# Reading a minibinder's interface with 3-dehydroquinate dehydratase

The starting design is a 69-residue minibinder that lays its third strand alongside a strand of its target, 3-dehydroquinate dehydratase from Sulfurovum sp., and rests two helices on the neighboring surface.

Target: MKIVVIQGPNLNMLGIREQNIYGPMKLEDIHKQMKGFAEQNKLEIEFFQSNLEGEIVDRIQECIGDADGIIINPAAYTHTSIAIRDAIAAVQLPTLEVHLSNIHQREEFRHKSLIAPVCAGQIVGMGPFGYHLAMVGMTQILSEVAAMREQQAKAQAAAQQK

Starting binder: MGLILRILFFDDDGKEIARKTGEDEDDGNEAIIIFKVSDKRGAPNSSLANVLSDPDALIKQYKEWYKKQ

The two are predicted to dock like this:
Amino acid sequence: MKIVVIQGPNLNMLGIREQNIYGPMKLEDIHKQMKGFAEQNKLEIEFFQSNLEGEIVDRIQECIGDADGIIINPAAYTHTSIAIRDAIAAVQLPTLEVHLSNIHQREEFRHKSLIAPVCAGQIVGMGPFGYHLAMVGMTQILSEVAAMREQQAKAQAAAQQK
Amino acid sequence: MGLILRILFFDDDGKEIARKTGEDEDDGNEAIIIFKVSDKRGAPNSSLANVLSDPDALIKQYKEWYKKQ
Repeated sequence: MKIVVIQGPNLNMLGIREQNIYGPMKLEDIHKQMKGFAEQNKLEIEFFQSNLEGEIVDRIQECIGDADGIIINPAAYTHTSIAIRDAIAAVQLPTLEVHLSNIHQREEFRHKSLIAPVCAGQIVGMGPFGYHLAMVGMTQILSEVAAMREQQAKAQAAAQQK
Repeated sequence: MGLILRILFFDDDGKEIARKTGEDEDDGNEAIIIFKVSDKRGAPNSSLANVLSDPDALIKQYKEWYKKQ
């Protein structure tokens, strides 16, 4: 099964600026750890980062027929993008939202996520460890999806024998 | 520096139906994990709750992870 990780605006700057908010880890370090976890769990993983709303929308849509789950940090688009929200809703894939900081303890305009209502869960304020928890959660979700698909296939096969 | 971890469970209507809190030390940074769960039988029953619902265990894992960094 395959997970697509989508990183929104400015996340390519992690570990370069604002280390007092986000810590010293670079985005590539976070992705390396997620890839290691995926390999240990026999999962395919793909990473995408863009500063452009439309590119993020397109990448989400490309998950149809390609990916089984999405982990997304929409960054600033979390609070403004109906387009990203609608793309997630349309693809109907399990989606987990991640933020490095606790967005609910920051400026008031960061308290609302337009993305959360279309996600299975949200993880905030755990720093880079939040991505590890998202991988743990997504692995469990995808394992249960696979088990349900197997049970449905067995039930269909049994019904055809009668 | 301490950590306060809250795990919040929400239904399909956006209503909080349960929460769990763990604390490492004094008031510190707050982290939140939110689950959107649907249980037609009236209890939280989601994949995420099976692995991400013990805040004390997650705080321990968080601290161990940061030691390795």

In strand 3, the binder's Ile32, Ile34 and Lys36 form backbone hydrogen bonds with the target's Val124, Gln122 and Ala120. Helix 1 lies against the target helix bearing Gln140, Ile141 and Glu144, while helix 2 covers the target's Met126, Pro128 and Phe129.

Every structure and outcome here reflects a computed view of the interface rather than a laboratory measurement. Mutations are always in the binder, and each mutant is compared with the template, the best design so far.

## Strand 3 and the two helices

Q: What happens with I32T + Q69Y, in strand 3 and at the binder's tail?

A: The mutant ranks lower. Thr32 keeps the backbone pairing with target Val124 but loses isoleucine's packing against it, and Tyr69 gives up a hydrogen bond to target Gln33. Either loss could be responsible.

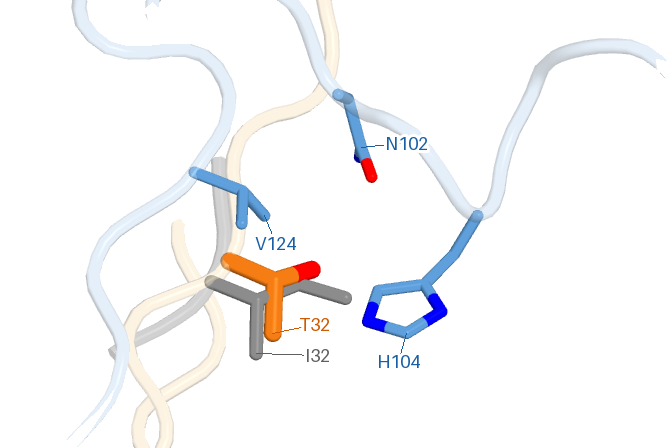
I32T near target Asn102, His104 and Val124, with the old side chain gray, the new one orange and target residues blue. The close-ups each come from a single predicted structure, whose polar contacts are dashed; only those that persist from model to model count as bonds in the text.

Q: How does E30T + Q61Y + Y62F + W65Y fare, mostly altering helix 2?

A: The calculation disfavors it. Thr30, Tyr61 and Tyr65 add hydrogen bonds to target Gln105, His132 and Gln33, respectively, and Phe62 keeps tyrosine's partners. However, position 65 leaves target Met25 and helix 1 loses packing, which may outweigh the gains.

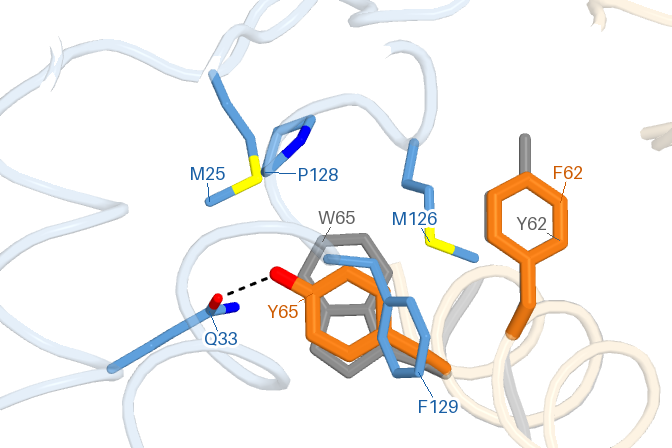
W65Y + Y62F with target Met25, Gln33, Met126, Pro128 and Phe129.

Q: What about K36M + Y62L, in strand 3 and helix 2?

A: This pair is predicted to impair binding severely. In the template, Lys36 hydrogen-bonds to target Pro117 and Ala120, and Tyr62 rests on target Met126 and Phe129. The mutant cannot be placed reliably, so its contacts offer no explanation.

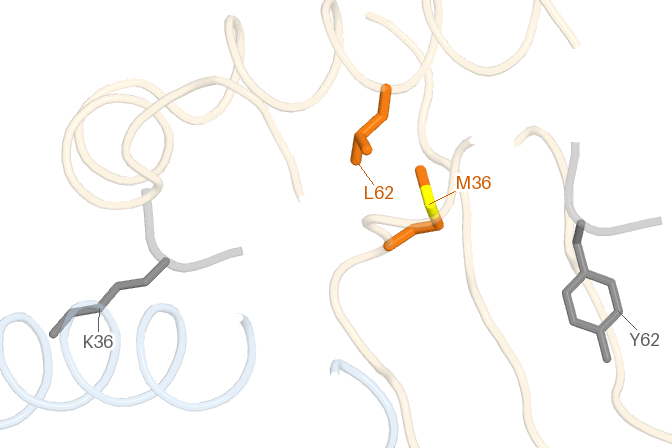
K36M + Y62L, with the old binder laid onto the new pose and no target residue close enough to draw.

Q: What do two aspartates, E30D + N50D, do?

A: The ranking hardly moves, and the template stays. Asp30 preserves glutamate's hydrogen bonds to target Asn102 and Gln105, suggesting that a shorter acid suffices. Binder position 50 has little contact before or after.

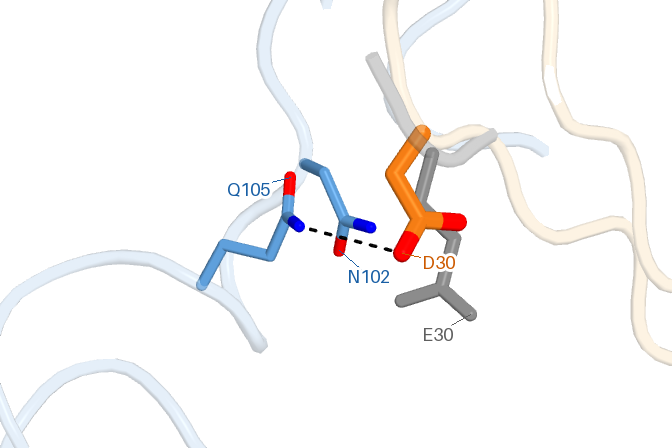
E30D beside target Asn102 and Gln105.

Q: And two histidines in helix 1, S47H + N50H?

A: The mutant ranks slightly lower. His47 still meets target Gln140 and Glu144 but loses Ile141, perhaps because its ring fits less closely than serine. His50 finds no lasting partner.

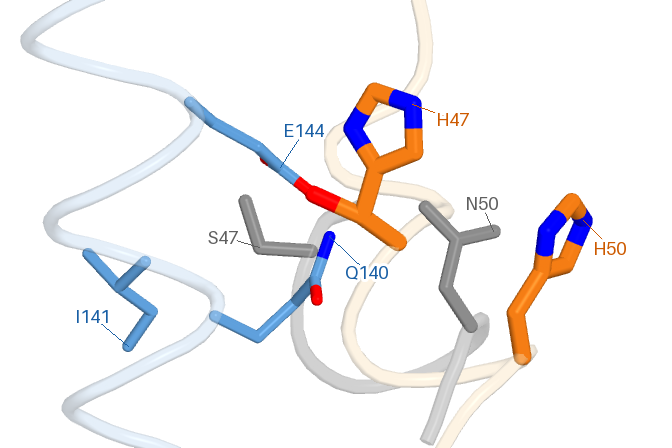
S47H + N50H facing target Gln140, Ile141 and Glu144.

Q: Where does E30Y + L48K + Q61M + Y66W rank?

A: It falls below the template. Tyr30, Met61 and Trp66 all touch the target, but Lys48 abandons leucine's packing against target Gly137 and Ile141. A charge on this nonpolar patch is a plausible cause, though it is not tested alone.

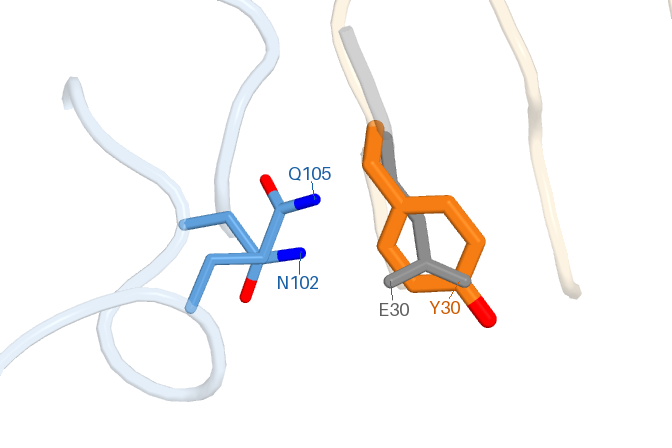
E30Y beside target Asn102 and Gln105.

## Helix 1 and its neighbors

Q: What follows from removing a hydroxyl in helix 1 with S47A?

A: The calculation favors it, and it becomes the template. Ala47 loses serine's side-chain hydrogen bond to target Glu144 yet still nestles against Gln140, Ile141 and Glu144 on the target helix. A methyl group may suit this close fit because it is easier to bury than a hydroxyl.

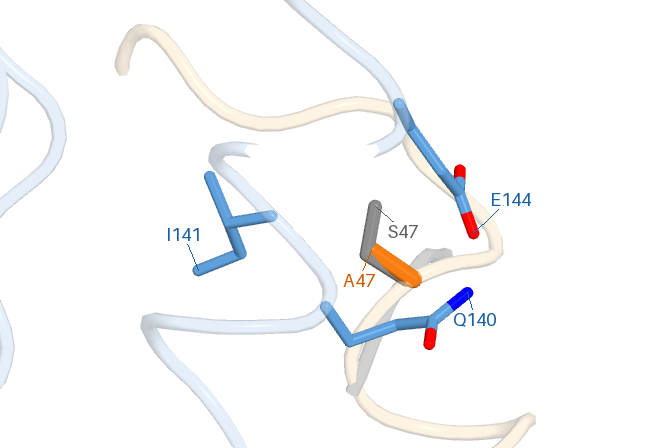
S47A against target Gln140, Ile141 and Glu144.

Q: What if serine returns, in A47S + A57E?

A: The result is about level, so Ala47 stays. Ser47 regains its bond to target Glu144, while Glu57 makes no steady contact. Alanine's advantage may be modest, or offset here by Glu57; the contacts do not say.

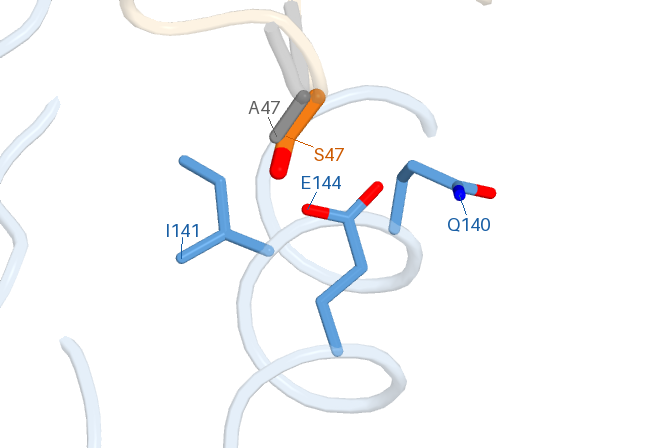
A47S against target Gln140, Ile141 and Glu144.

Q: How does A47R compare?

A: Arginine is predicted to impair binding. It keeps contact with target Gln140 and Glu144 but forms no salt bridge and, like histidine, loses target Ile141. The position appears to prefer small side chains.

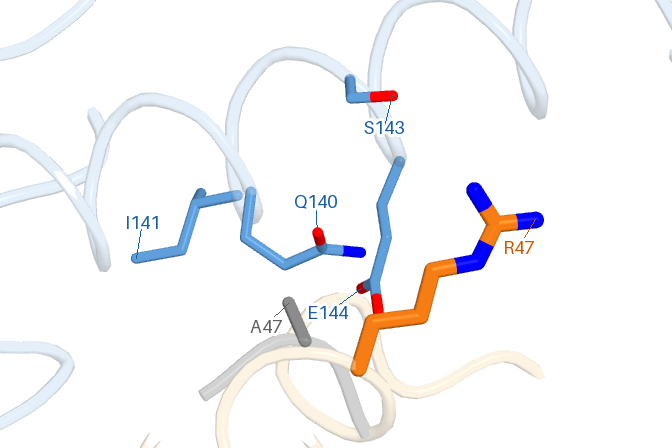
A47R with target Gln140, Ile141, Ser143 and Glu144.

Q: What comes of A31Y + I33L + K36V + Y62I, mainly in strand 3?

A: The mutant ranks far lower and has no dependable placement. The template's Ala31 lies against target Gly125 and Met126, where tyrosine might not fit. Binder Ile33, Lys36 and Tyr62 also contact the target, so the cause stays open.

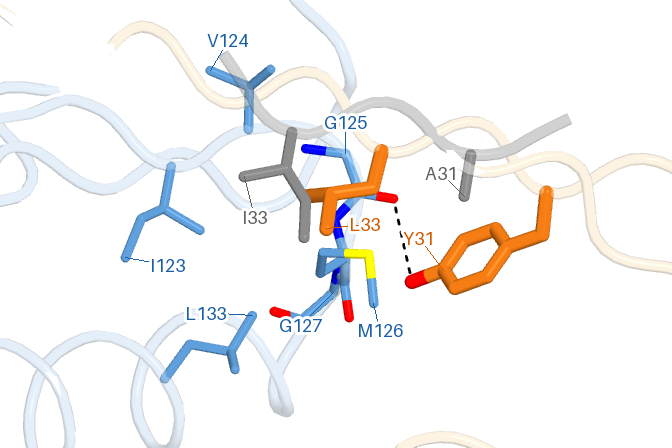
A31Y + I33L near target Ile123 through Gly127 and Leu133, with the old binder laid onto the new pose.

Q: What is the effect of E30Q + L48R?

A: It is disfavored. Gln30 stays beside target Asn102 and Gln105. Arg48 gains a salt bridge to target Glu144 but loses leucine's contacts with target Leu96, Ala120 and Gly137. As with lysine, a charged side chain seems a poor substitute for nonpolar packing.

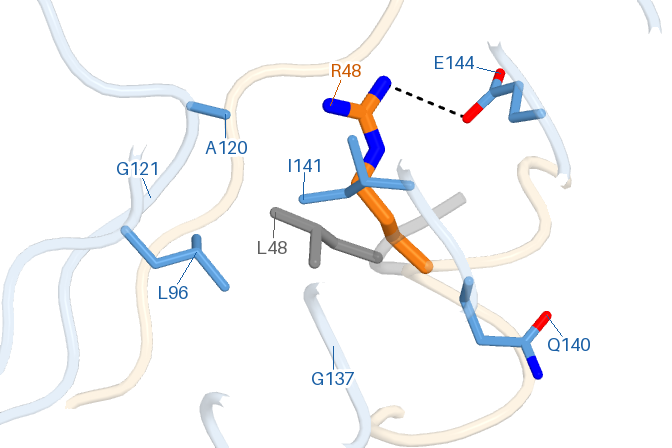
L48R among target residues including Leu96, Ala120, Gly137, Ile141 and Glu144.

Q: How about G42L + P44V, at the start of helix 1?

A: The pair is predicted to improve binding greatly and joins the template. Leu42 has no steady partner, and Val44 keeps only target Ile141 from proline's contacts. Elsewhere, binder Ala43 and Ser46 reach target Glu144, and binder Leu52 meets target Gly137. Replacing glycine and proline may steady or reposition the helix, but neither mutation can be credited alone.

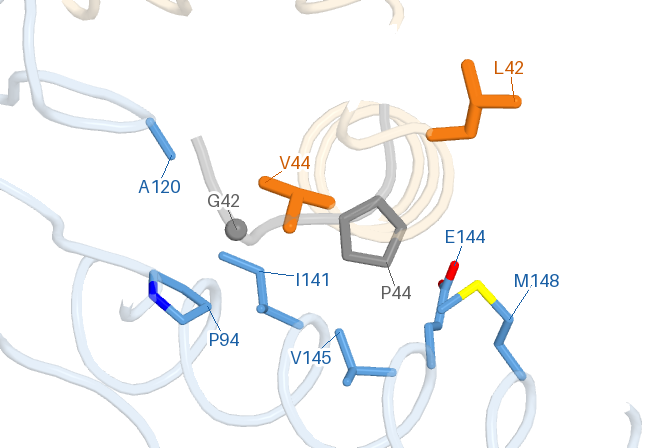
P44V + G42L with target Pro94, Ala120, Ile141, Glu144, Val145 and Met148.

## The aromatic patch and the interface rim

Q: How does I34T + F35I + N45S + W65Y fare, spanning strand 3 and both helices?

A: It ranks higher, and all four mutations carry forward. Tyr65 keeps tryptophan's packing against target Pro128 and Phe129 and adds a hydrogen bond to target Gln33, while binder Tyr66 gains one to the target's Phe129 backbone. Thr34 retains the strand pairing, and Ile35 and Ser45 have little or no contact. Helix 2 may explain the gain, although W65Y also appears in an earlier, disfavored mutant.

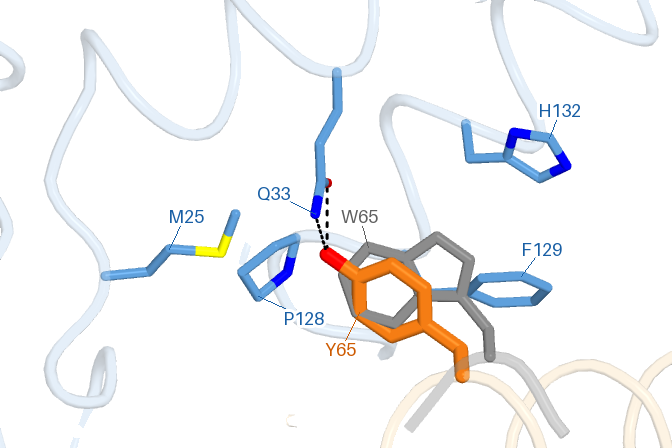
W65Y with target Met25, Gln33, Pro128, Phe129 and His132.

Q: What does a positive charge in helix 1, N50K, do?

A: Predicted binding is essentially unchanged, and Asn50 stays. Lysine forms a salt bridge with target Glu144 where asparagine has no steady contact. Competition from water may leave such a bridge worth little.

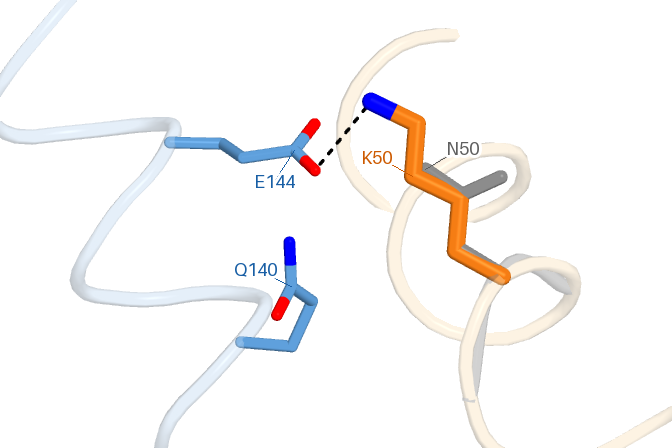
N50K near target Gln140 and Glu144.

Q: What if strand 3 loses a methyl group through A31G?

A: The mutant ranks about the same and is not adopted. Glycine only grazes target Gly125 and Met126, where alanine packs, so that methyl group seems dispensable.

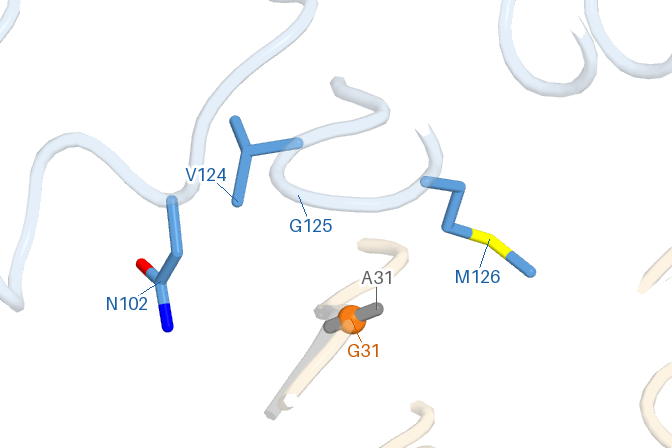
A31G with target Asn102, Val124, Gly125 and Met126.

Q: Where does E30D + S46K + N50K + Q61A land?

A: It is roughly level with the template, which stays. Asp30 adds a hydrogen bond to target Gln105, Ala61 still touches target Phe129, and the lysines contribute little contact. Binder Leu48 loses target Ile141, so small effects may cancel.

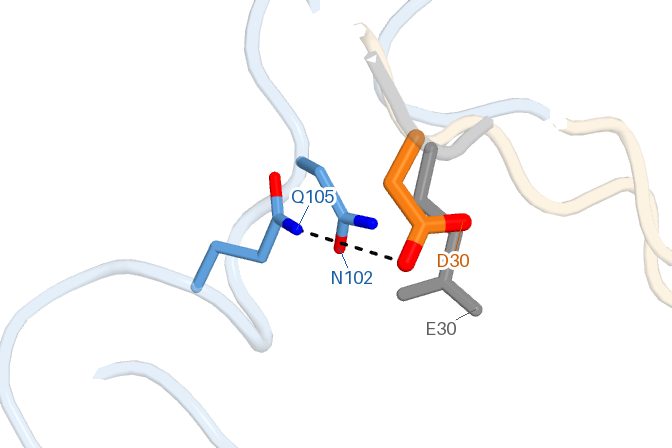
E30D next to target Asn102 and Gln105.

Q: What results from E30H + V44F + Y62W + Y65K?

A: The calculation strongly disfavors it and finds no reliable binding arrangement. The template's Val44 and Tyr62 already lie against the target, so larger residues may crowd it, while Lys65 removes a ring from target Pro128 and Phe129. These possibilities cannot be separated.

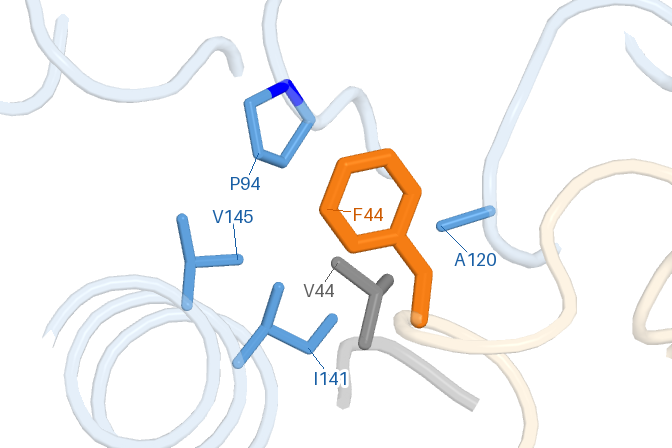
V44F with target Pro94, Ala120, Ile141 and Val145.

Q: And T21I + R41Q, in strand 2 and a loop?

A: There is no clear change, and the template stands. Gln41 loses arginine's hydrogen bond to the backbone of target Gln92, while binder position 21 remains out of contact. The bond may matter little, or new ones to target Glu144 and Gln33 may compensate.

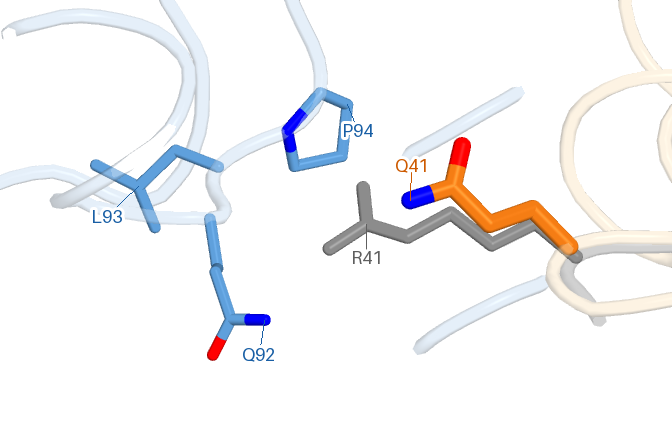
R41Q near target Gln92, Leu93 and Pro94.

Q: What happens with Y62V + Y65K in helix 2?

A: The mutant ranks far lower. Both new residues still touch target Phe129, but Val62 loses target Met126, and Lys65 loses target Pro128 and Gln33. The broad tyrosine rings probably cover this patch in a way their replacements cannot.

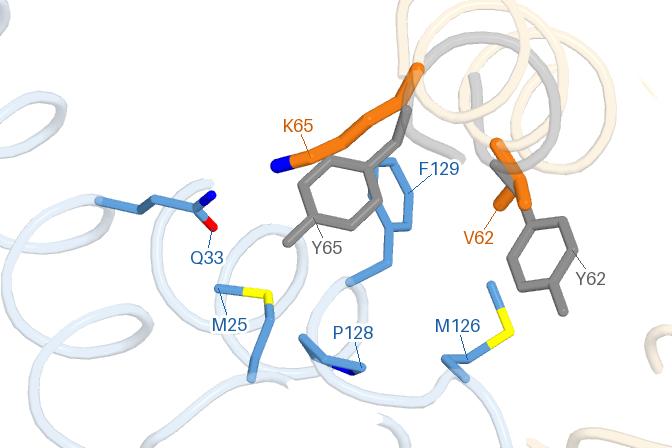
Y65K + Y62V with target Met25, Gln33, Met126, Pro128 and Phe129.

## The whole interface

The best design carries I34T + F35I + G42L + P44V + N45S + S47A + W65Y. It ranks far above the start, and its interface is predicted with confidence.

Final binder: MGLILRILFFDDDGKEIARKTGEDEDDGNEAIITIKVSDKRLAVSSALANVLSDPDALIKQYKEYYKKQ

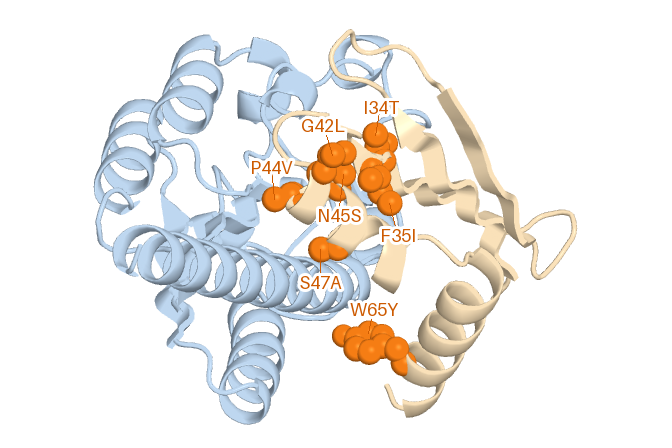
The final complex, with the target pale blue, the binder pale orange and side chains that differ from the start as orange spheres.

The predictions favor a binder whose positions 32, 34 and 36 pair through the backbone with target Val124, Gln122 and Ala120. The best design keeps Ile32 for packing and Lys36 for its bond to target Pro117, while threonine serves at 34. Nearby in the binder, alanine or glycine suits position 31, and either acid suits 30.

Against the target helix around Ile141, they favor nonpolar binder residues: a small alanine at 47, leucine at 48, and valine at 44 together with leucine at 42 in place of proline and glycine. Mutants with bulk at 47 or a positive charge at 48 rank lower, and a salt bridge from position 50 brings no evident benefit.

Over target Met126, Pro128 and Phe129, they favor tyrosines at binder positions 62, 65 and 66. Every mutant that replaces Tyr62 ranks lower, most by a wide margin, although each carries other mutations too. Overall, the predictions favor preserving this aromatic cover and the close fit of helix 1 over trading either for extra polar contacts.